Shaping a nanobody against a MerR family regulator

This site asks a binder to cover exposed hydrophobic side chains while accommodating the arginines and glutamates around them. It lies on a mostly helical surface of a MerR family DNA-binding transcriptional regulator from Actinomycetota.

Target sequence: MESSSAYTALLTPAEVARLFRVDPKTVTRWAQSGKLSPLRTLGGHRRYRREEVERLLTESTGEDAN

Starting nanobody: DVQLVESGGGLVQPGGSLRLSCAASGFTFSTNTMGWFRQAPGKEREFIGAITWDEGYKFYAVSEWGRFTISRDNSKNTLYLQMNSLRPEDTAVYYCAALRVDKGRGDEPLHYWGQGTLVTVSS

All structures here are predicted, and every binding outcome is inferred from them rather than measured. Numbering is sequential along each chain, not an antibody scheme, and residues belong to the binder unless marked as the target's.

At the start, F59 in the CDR2 loop rests against target L11, L19, R50, V53, E54 and L57, with framework F37 and F47 also covering target L57. CDR1 hydrogen-bonds to target L19 and R21, while CDR3 reaches target W30 and L56. Each mutant is built on, and compared with, the best design so far. Its changes carry forward only where stated.

Problem: What does A50G/D54N/H111D do to the starting design?

Solution: The mutant is predicted to bind more weakly. It gives up the charge behind the D54 salt bridge to target R18, along with the histidine that hydrogen-bonds to the backbone of target L57. Either loss could matter, but no reliable pose emerges to tell.

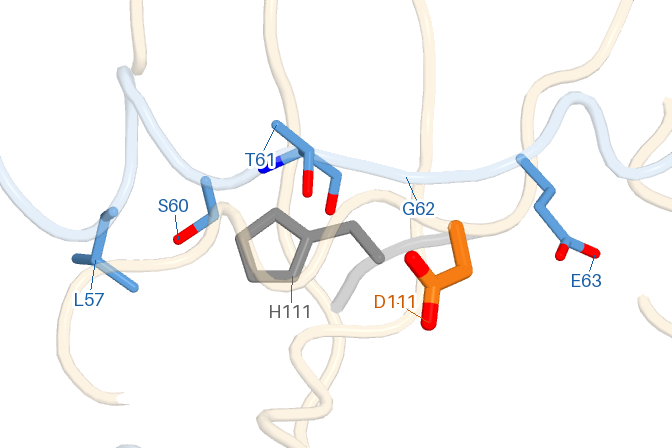
H111D overlaid on the earlier pose, with the old side chain gray, the new one orange and target L57 and S60 to E63 blue. Throughout, dashed lines are the polar contacts of just the one model drawn; the discussion ignores those that don't recur across predictions.

Problem: How do the lysines of T33K/Y57K fare?

Solution: A weaker binder is expected. T33 hydrogen-bonds to the backbone of target L19, and Y57 lies against target S5, R18 and L19. The new placement is uncertain, but lysines may sit poorly near the positive target R18.

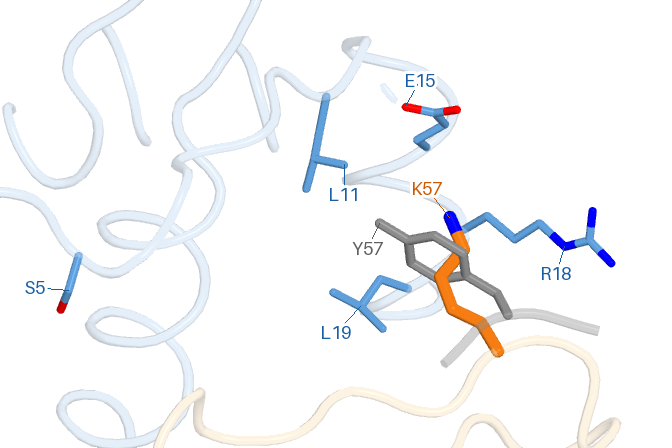
Y57K beside target S5, E15, R18 and L19.

Problem: What follows from T31F/T33Y/L110H?

Solution: It is predicted to bind worse, with no dependable pose. Aromatic rings may crowd the spot where the T31 backbone bonds to target R21 and T33 meets target L19. The leucine touching target G62 is also replaced, so the cause stays open.

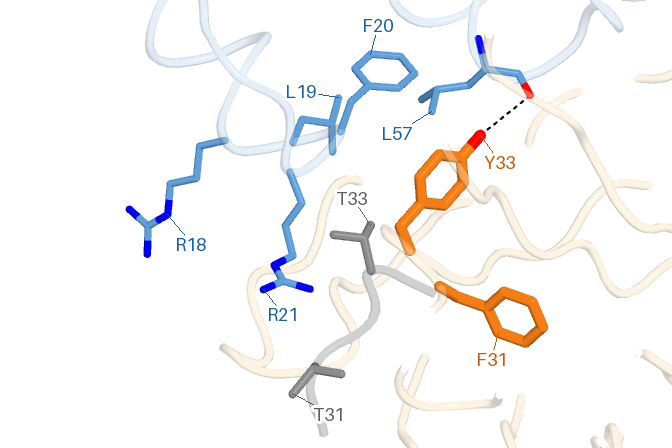
T33Y and T31F near target R18, L19, F20 and R21.

Problem: What does P109I/H111W do in CDR3?

Solution: This mutant is predicted to bind more tightly, and both changes carry forward. I109 keeps proline's contacts with target W30 and L56 and adds target F20 and S60. W111 retains the hydrogen bond to the backbone of target L57, while its own backbone bonds to those of target T61 and E63. Fuller hydrophobic coverage plausibly helps, although F37 loses its packing and neither change is tested alone.

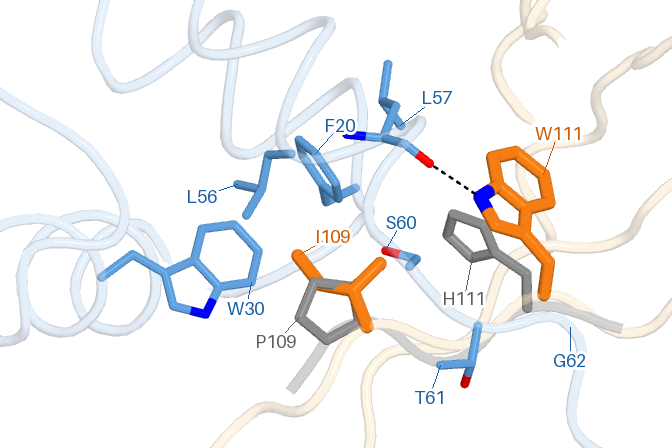
P109I and H111W among target F20, W30, L56, L57 and S60.

Problem: How does E55I/Y57R/E108R compare?

Solution: It is expected to be a weaker binder. Position 57 trades packing against target L19 for a salt bridge to target E15, while positions 55 and 108 make no lasting contact before or after. Since T52 and L99 pick up target L19, the contacts offer no clear explanation.

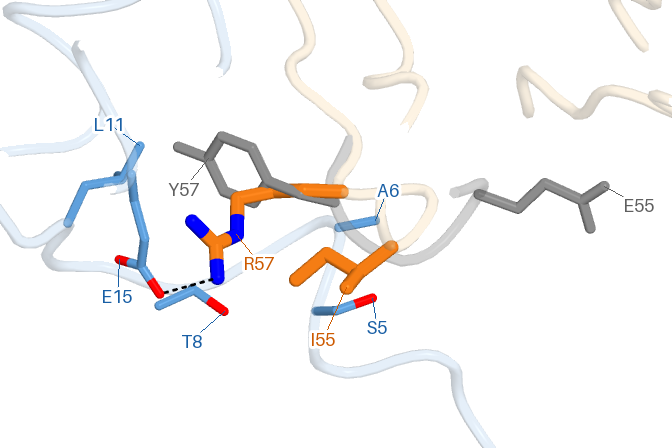
Y57R and E55I near target S5, L11 and E15, with the old binder overlaid on the new pose.

Problem: What is the effect of W53Q/G56L/D107G?

Solution: The mutant is predicted to bind worse and cannot be placed reliably. Glycine cannot replace the D107 salt bridge to target R29, and the W53 ring against target R21 is gone. Both losses may contribute.

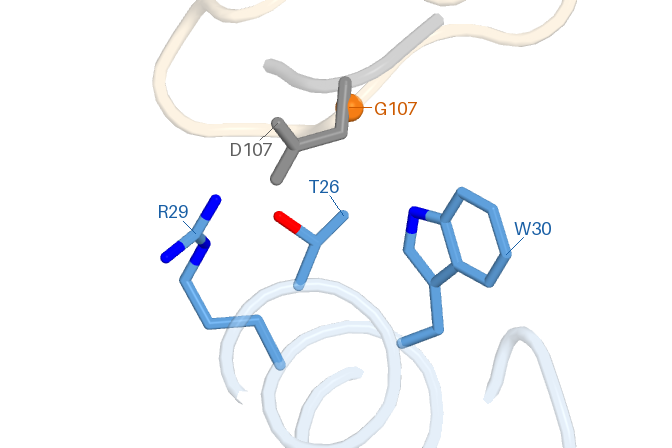
D107G beside target T26, R29 and W30.

Problem: What happens with A50S/K58D/F59Y?

Solution: Weaker binding is predicted, with no settled pose. A50 and K58 only graze the target, whereas F59 is surrounded by it. An added hydroxyl may be costly among target L11, L19 and V53, though the other changes cannot be ruled out.

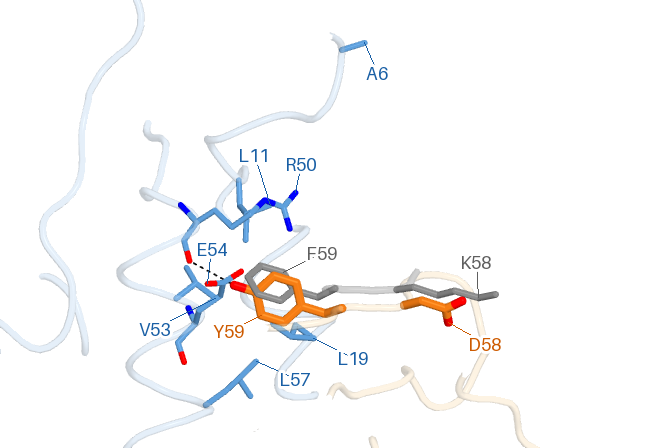
F59Y and K58D with target A6, L11, L19, V53 and L57.

Problem: And Y57V/F59P/Y112H?

Solution: This too is expected to be a weaker binder. Its arrangement is uncertain, but proline removes the F59 ring and may distort the strand. The tyrosines against target L19 and E63 are replaced as well.

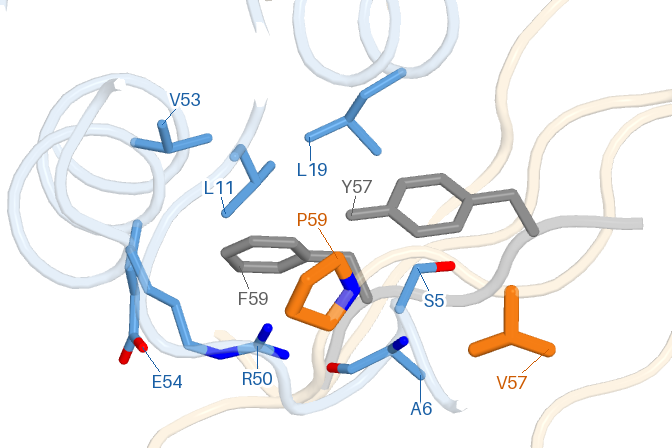
F59P and Y57V overlaid on the earlier pose, near target L11, L19, R50 and V53.

Problem: How does the design respond to D54A/G56D/L99I?

Solution: It is predicted to bind more weakly, and no convincing complex forms. Alanine cannot keep the salt bridge to target R18, and isoleucine, branching nearer the backbone, may fit target F20 less well than L99 does.

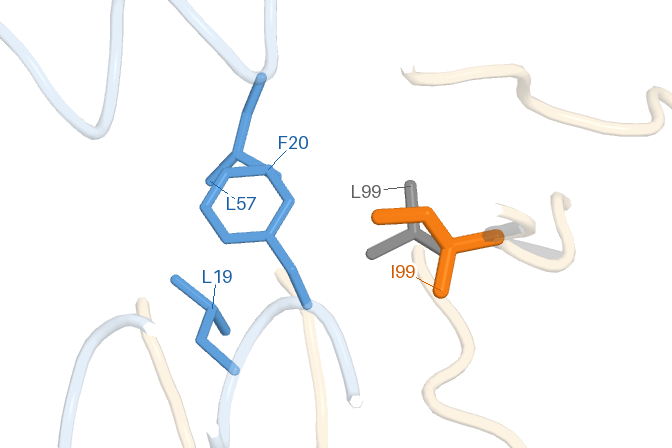
L99I beside target L19, F20 and L57.

Problem: What comes of T52V/F59H/L99N?

Solution: The mutant is predicted to bind worse. Polar groups replace F59 and L99, which cover hydrophobic residues including target L19 and F20. That mismatch is a likely cause, but without a trustworthy pose it cannot be separated from the change at position 52, beside target R18.

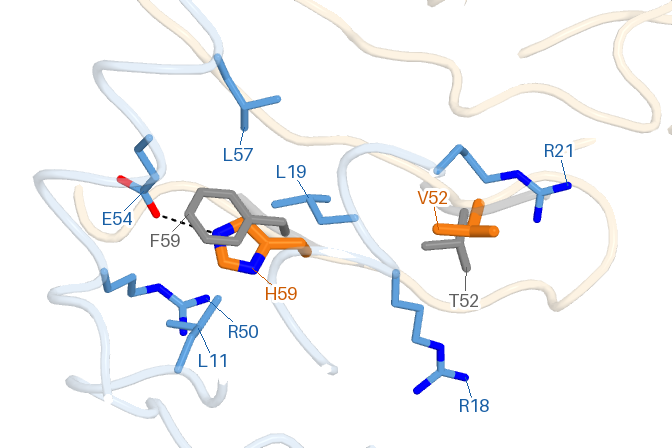
F59H and T52V with target L11, R18, L19 and L57.

Problem: Where does T52V/D54E/L110N lead?

Solution: Predicted binding is about the same, and the changes are not kept. V52 moves from target R18 to target L19 and R21, the binder's new E54 pairs with target R21, and E55 takes over target R18. These gains may offset the loss of W111's backbone bonds to target T61 and E63.

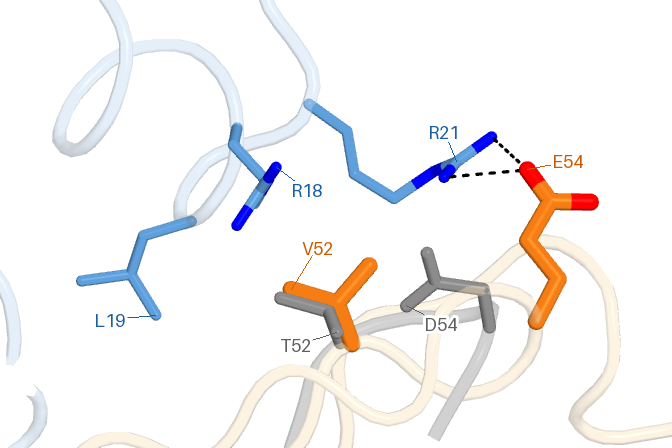
T52V and D54E beside target R18, L19 and R21.

Problem: What about N32M/T52V/E108R?

Solution: It is expected to be a stronger binder and becomes the best design so far. V52 lies against target R18 as threonine does, R108 reaches target T61, and M32 makes no persistent contact. Elsewhere K58 gains a salt bridge to target E2, while D107 loses its backbone bond to target W30. The benefit may be indirect, and no single change can claim it.

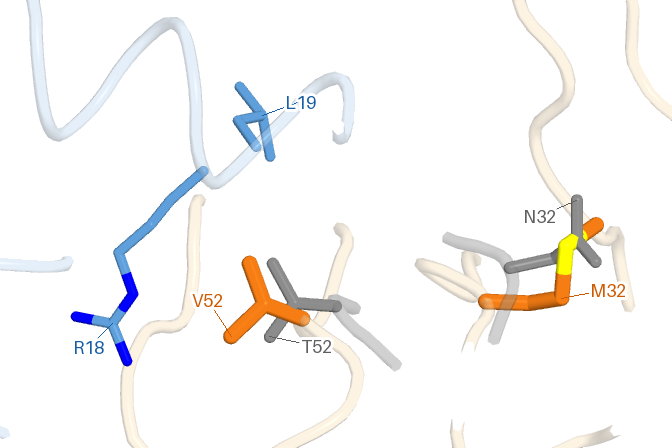
T52V and N32M with target R18 and L19.

Problem: How does T33I/G106E/W111Y fare?

Solution: It is predicted to bind far more weakly. Yet E106 gains a salt bridge to target R29, and Y111 bonds to the backbone of target L57, E59 and A65. I33 touches target F20 and R21 but loses the hydrogen bond to target L19, and W53 leaves target R18 and R21. Those losses may outweigh the new contacts.

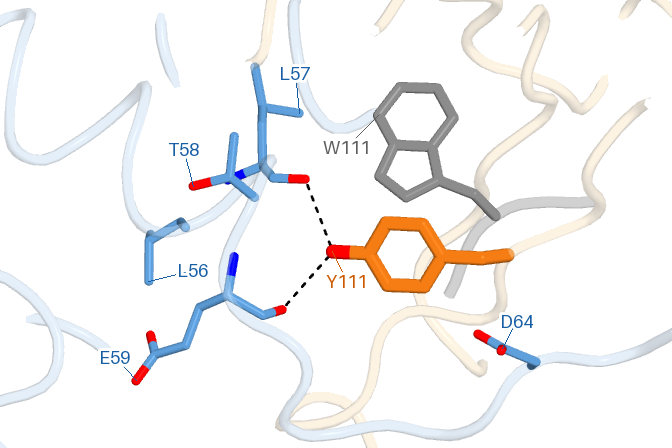
W111Y near target L56, L57, T58, E59 and D64.

Problem: What does T31L/Y57S/W111D do?

Solution: A much weaker binder is expected, with no credible pose. Serine is probably too small to match Y57 across target S5, E15, R18 and L19, and aspartate puts a charge where W111 bonds to the backbone of target L57.

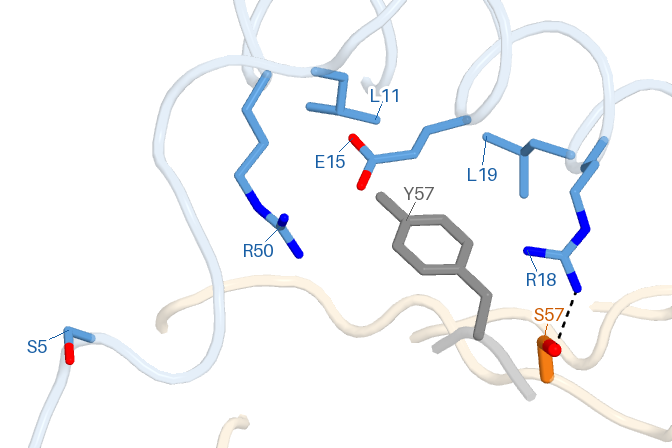
Y57S among target S5, E15, R18 and L19.

Problem: What is the effect of F29P/E55I/Y57R?

Solution: This mutant is predicted to bind better, and its changes are kept. R57 gives up tyrosine's broader packing but rests on target E15 and hydrogen-bonds to its backbone. I55 only brushes target R18, P29 has no stable contact, and D54 switches its salt bridge from target R18 to R21. E55I/Y57R also appears in an earlier, unfavorable mutant, so its effect may depend on the surrounding sequence.

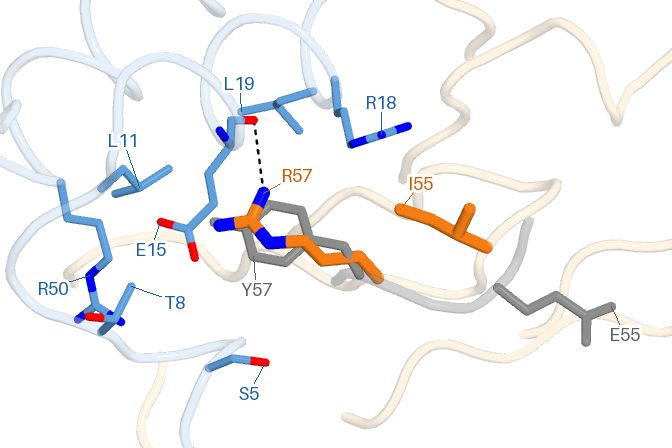
Y57R and E55I near target L11, E15, R18 and L19.

Problem: How do the aromatics of R108F/I109Y/W111Y compare?

Solution: The mutant is predicted to bind far worse, and its position is unresolved. I109 fits against target F20 and L56, where tyrosine may be too bulky. Replacing W111 may also disturb packing against target L57.

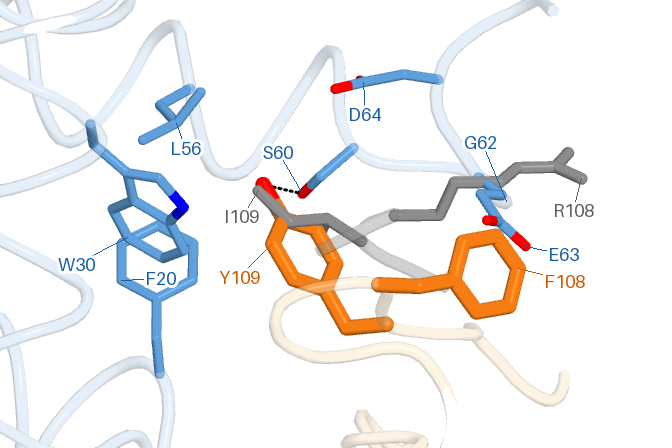
I109Y and R108F with target F20, W30, L56 and S60.

Problem: What happens with M32G/T33E/K103Y?

Solution: Much weaker binding is predicted, without a well-defined complex. M32 and K103 have little contact to lose, which points tentatively to T33E. A charged glutamate cannot donate a hydrogen bond to the backbone of target L19.

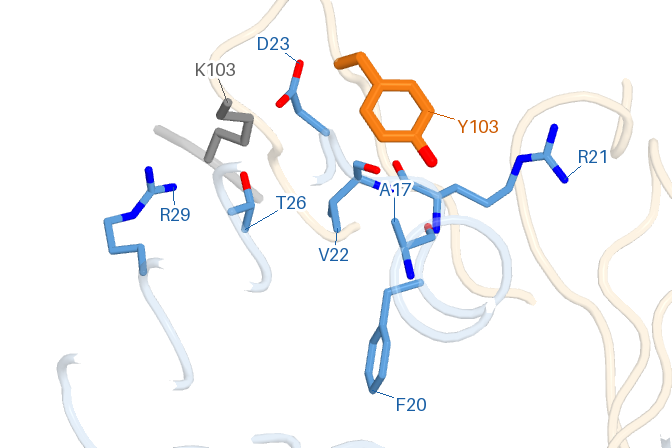
K103Y overlaid on the earlier pose, near target V22, D23, T26 and R29.

Problem: What follows from W53Y/R100Y/R108N?

Solution: It is predicted to bind worse. The new tyrosines merely skim target R21 and A65, while N108 touches target T61. K103 gains a salt bridge to target D23, but F37 and R57 lose packing against target T58 and E15, and Y60 loses its bond to target E2. No single cause stands out.

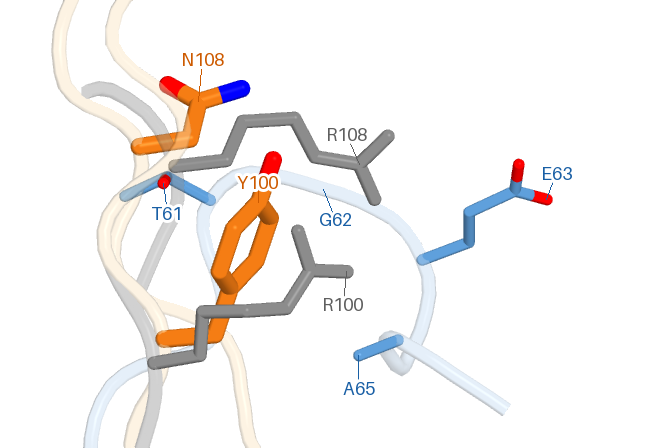
R108N and R100Y near target T61, G62, E63 and A65.

Problem: What does the exchange T33V/V52T do?

Solution: The mutant is expected to be a far weaker binder, and no reliable pose is found. Threonine and valine are similar in shape, so hydroxyl placement probably matters. Position 33 loses the group that bonds to the backbone of target L19, while position 52 gains one where it packs against that leucine.

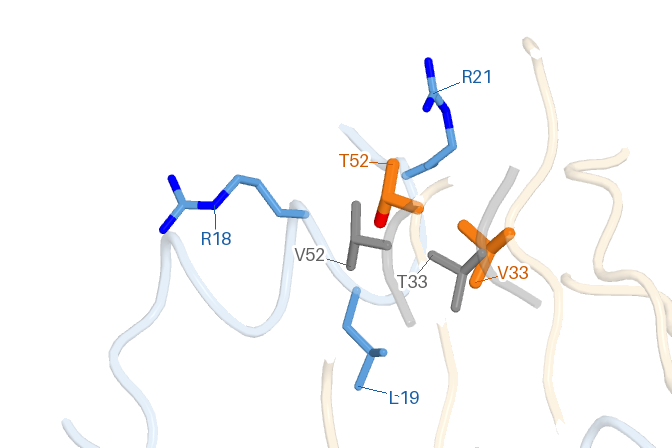
T33V and V52T beside target R18, L19 and R21.

The best design overall carries F29P/N32M/T52V/E55I/Y57R/E108R/P109I/H111W. It is predicted to bind far more tightly than the start, with moderate confidence in its modelled interface.

Final sequence: DVQLVESGGGLVQPGGSLRLSCAASGFTPSTMTMGWFRQAPGKEREFIGAIVWDIGRKFYAVSEWGRFTISRDNSKNTLYLQMNSLRPEDTAVYYCAALRVDKGRGDRILWYWGQGTLVTVSS

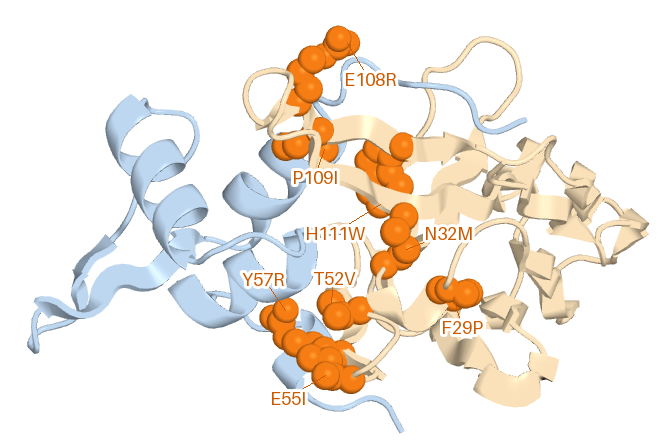
The final complex, with the target pale blue, the binder pale orange and side chains that differ from the start as orange spheres.

The predictions favor well-fitted hydrophobic side chains at the center of this site: F59 against target L11, L19 and V53, F47 against target L57, and L99, V101 and I109 around target F20. They also favor V52 beside target L19 and W111 bonding to the backbone of target L57. Position 33 appears to need a small hydrogen-bond donor, since every mutant replacing its threonine is predicted to bind worse. At the rim, the favored design pairs D54 and D107 with target R21 and R29, and K58 with target E2, while position 57 takes tyrosine or arginine depending on context.

Because the changes come in groups, rules for single positions remain inferences. With that caution, the predictions argue against polar residues or proline at 59, isoleucine or asparagine at 99, tyrosine at 109, aspartate or tyrosine at 111, and removing the negative charge at 54 or 107.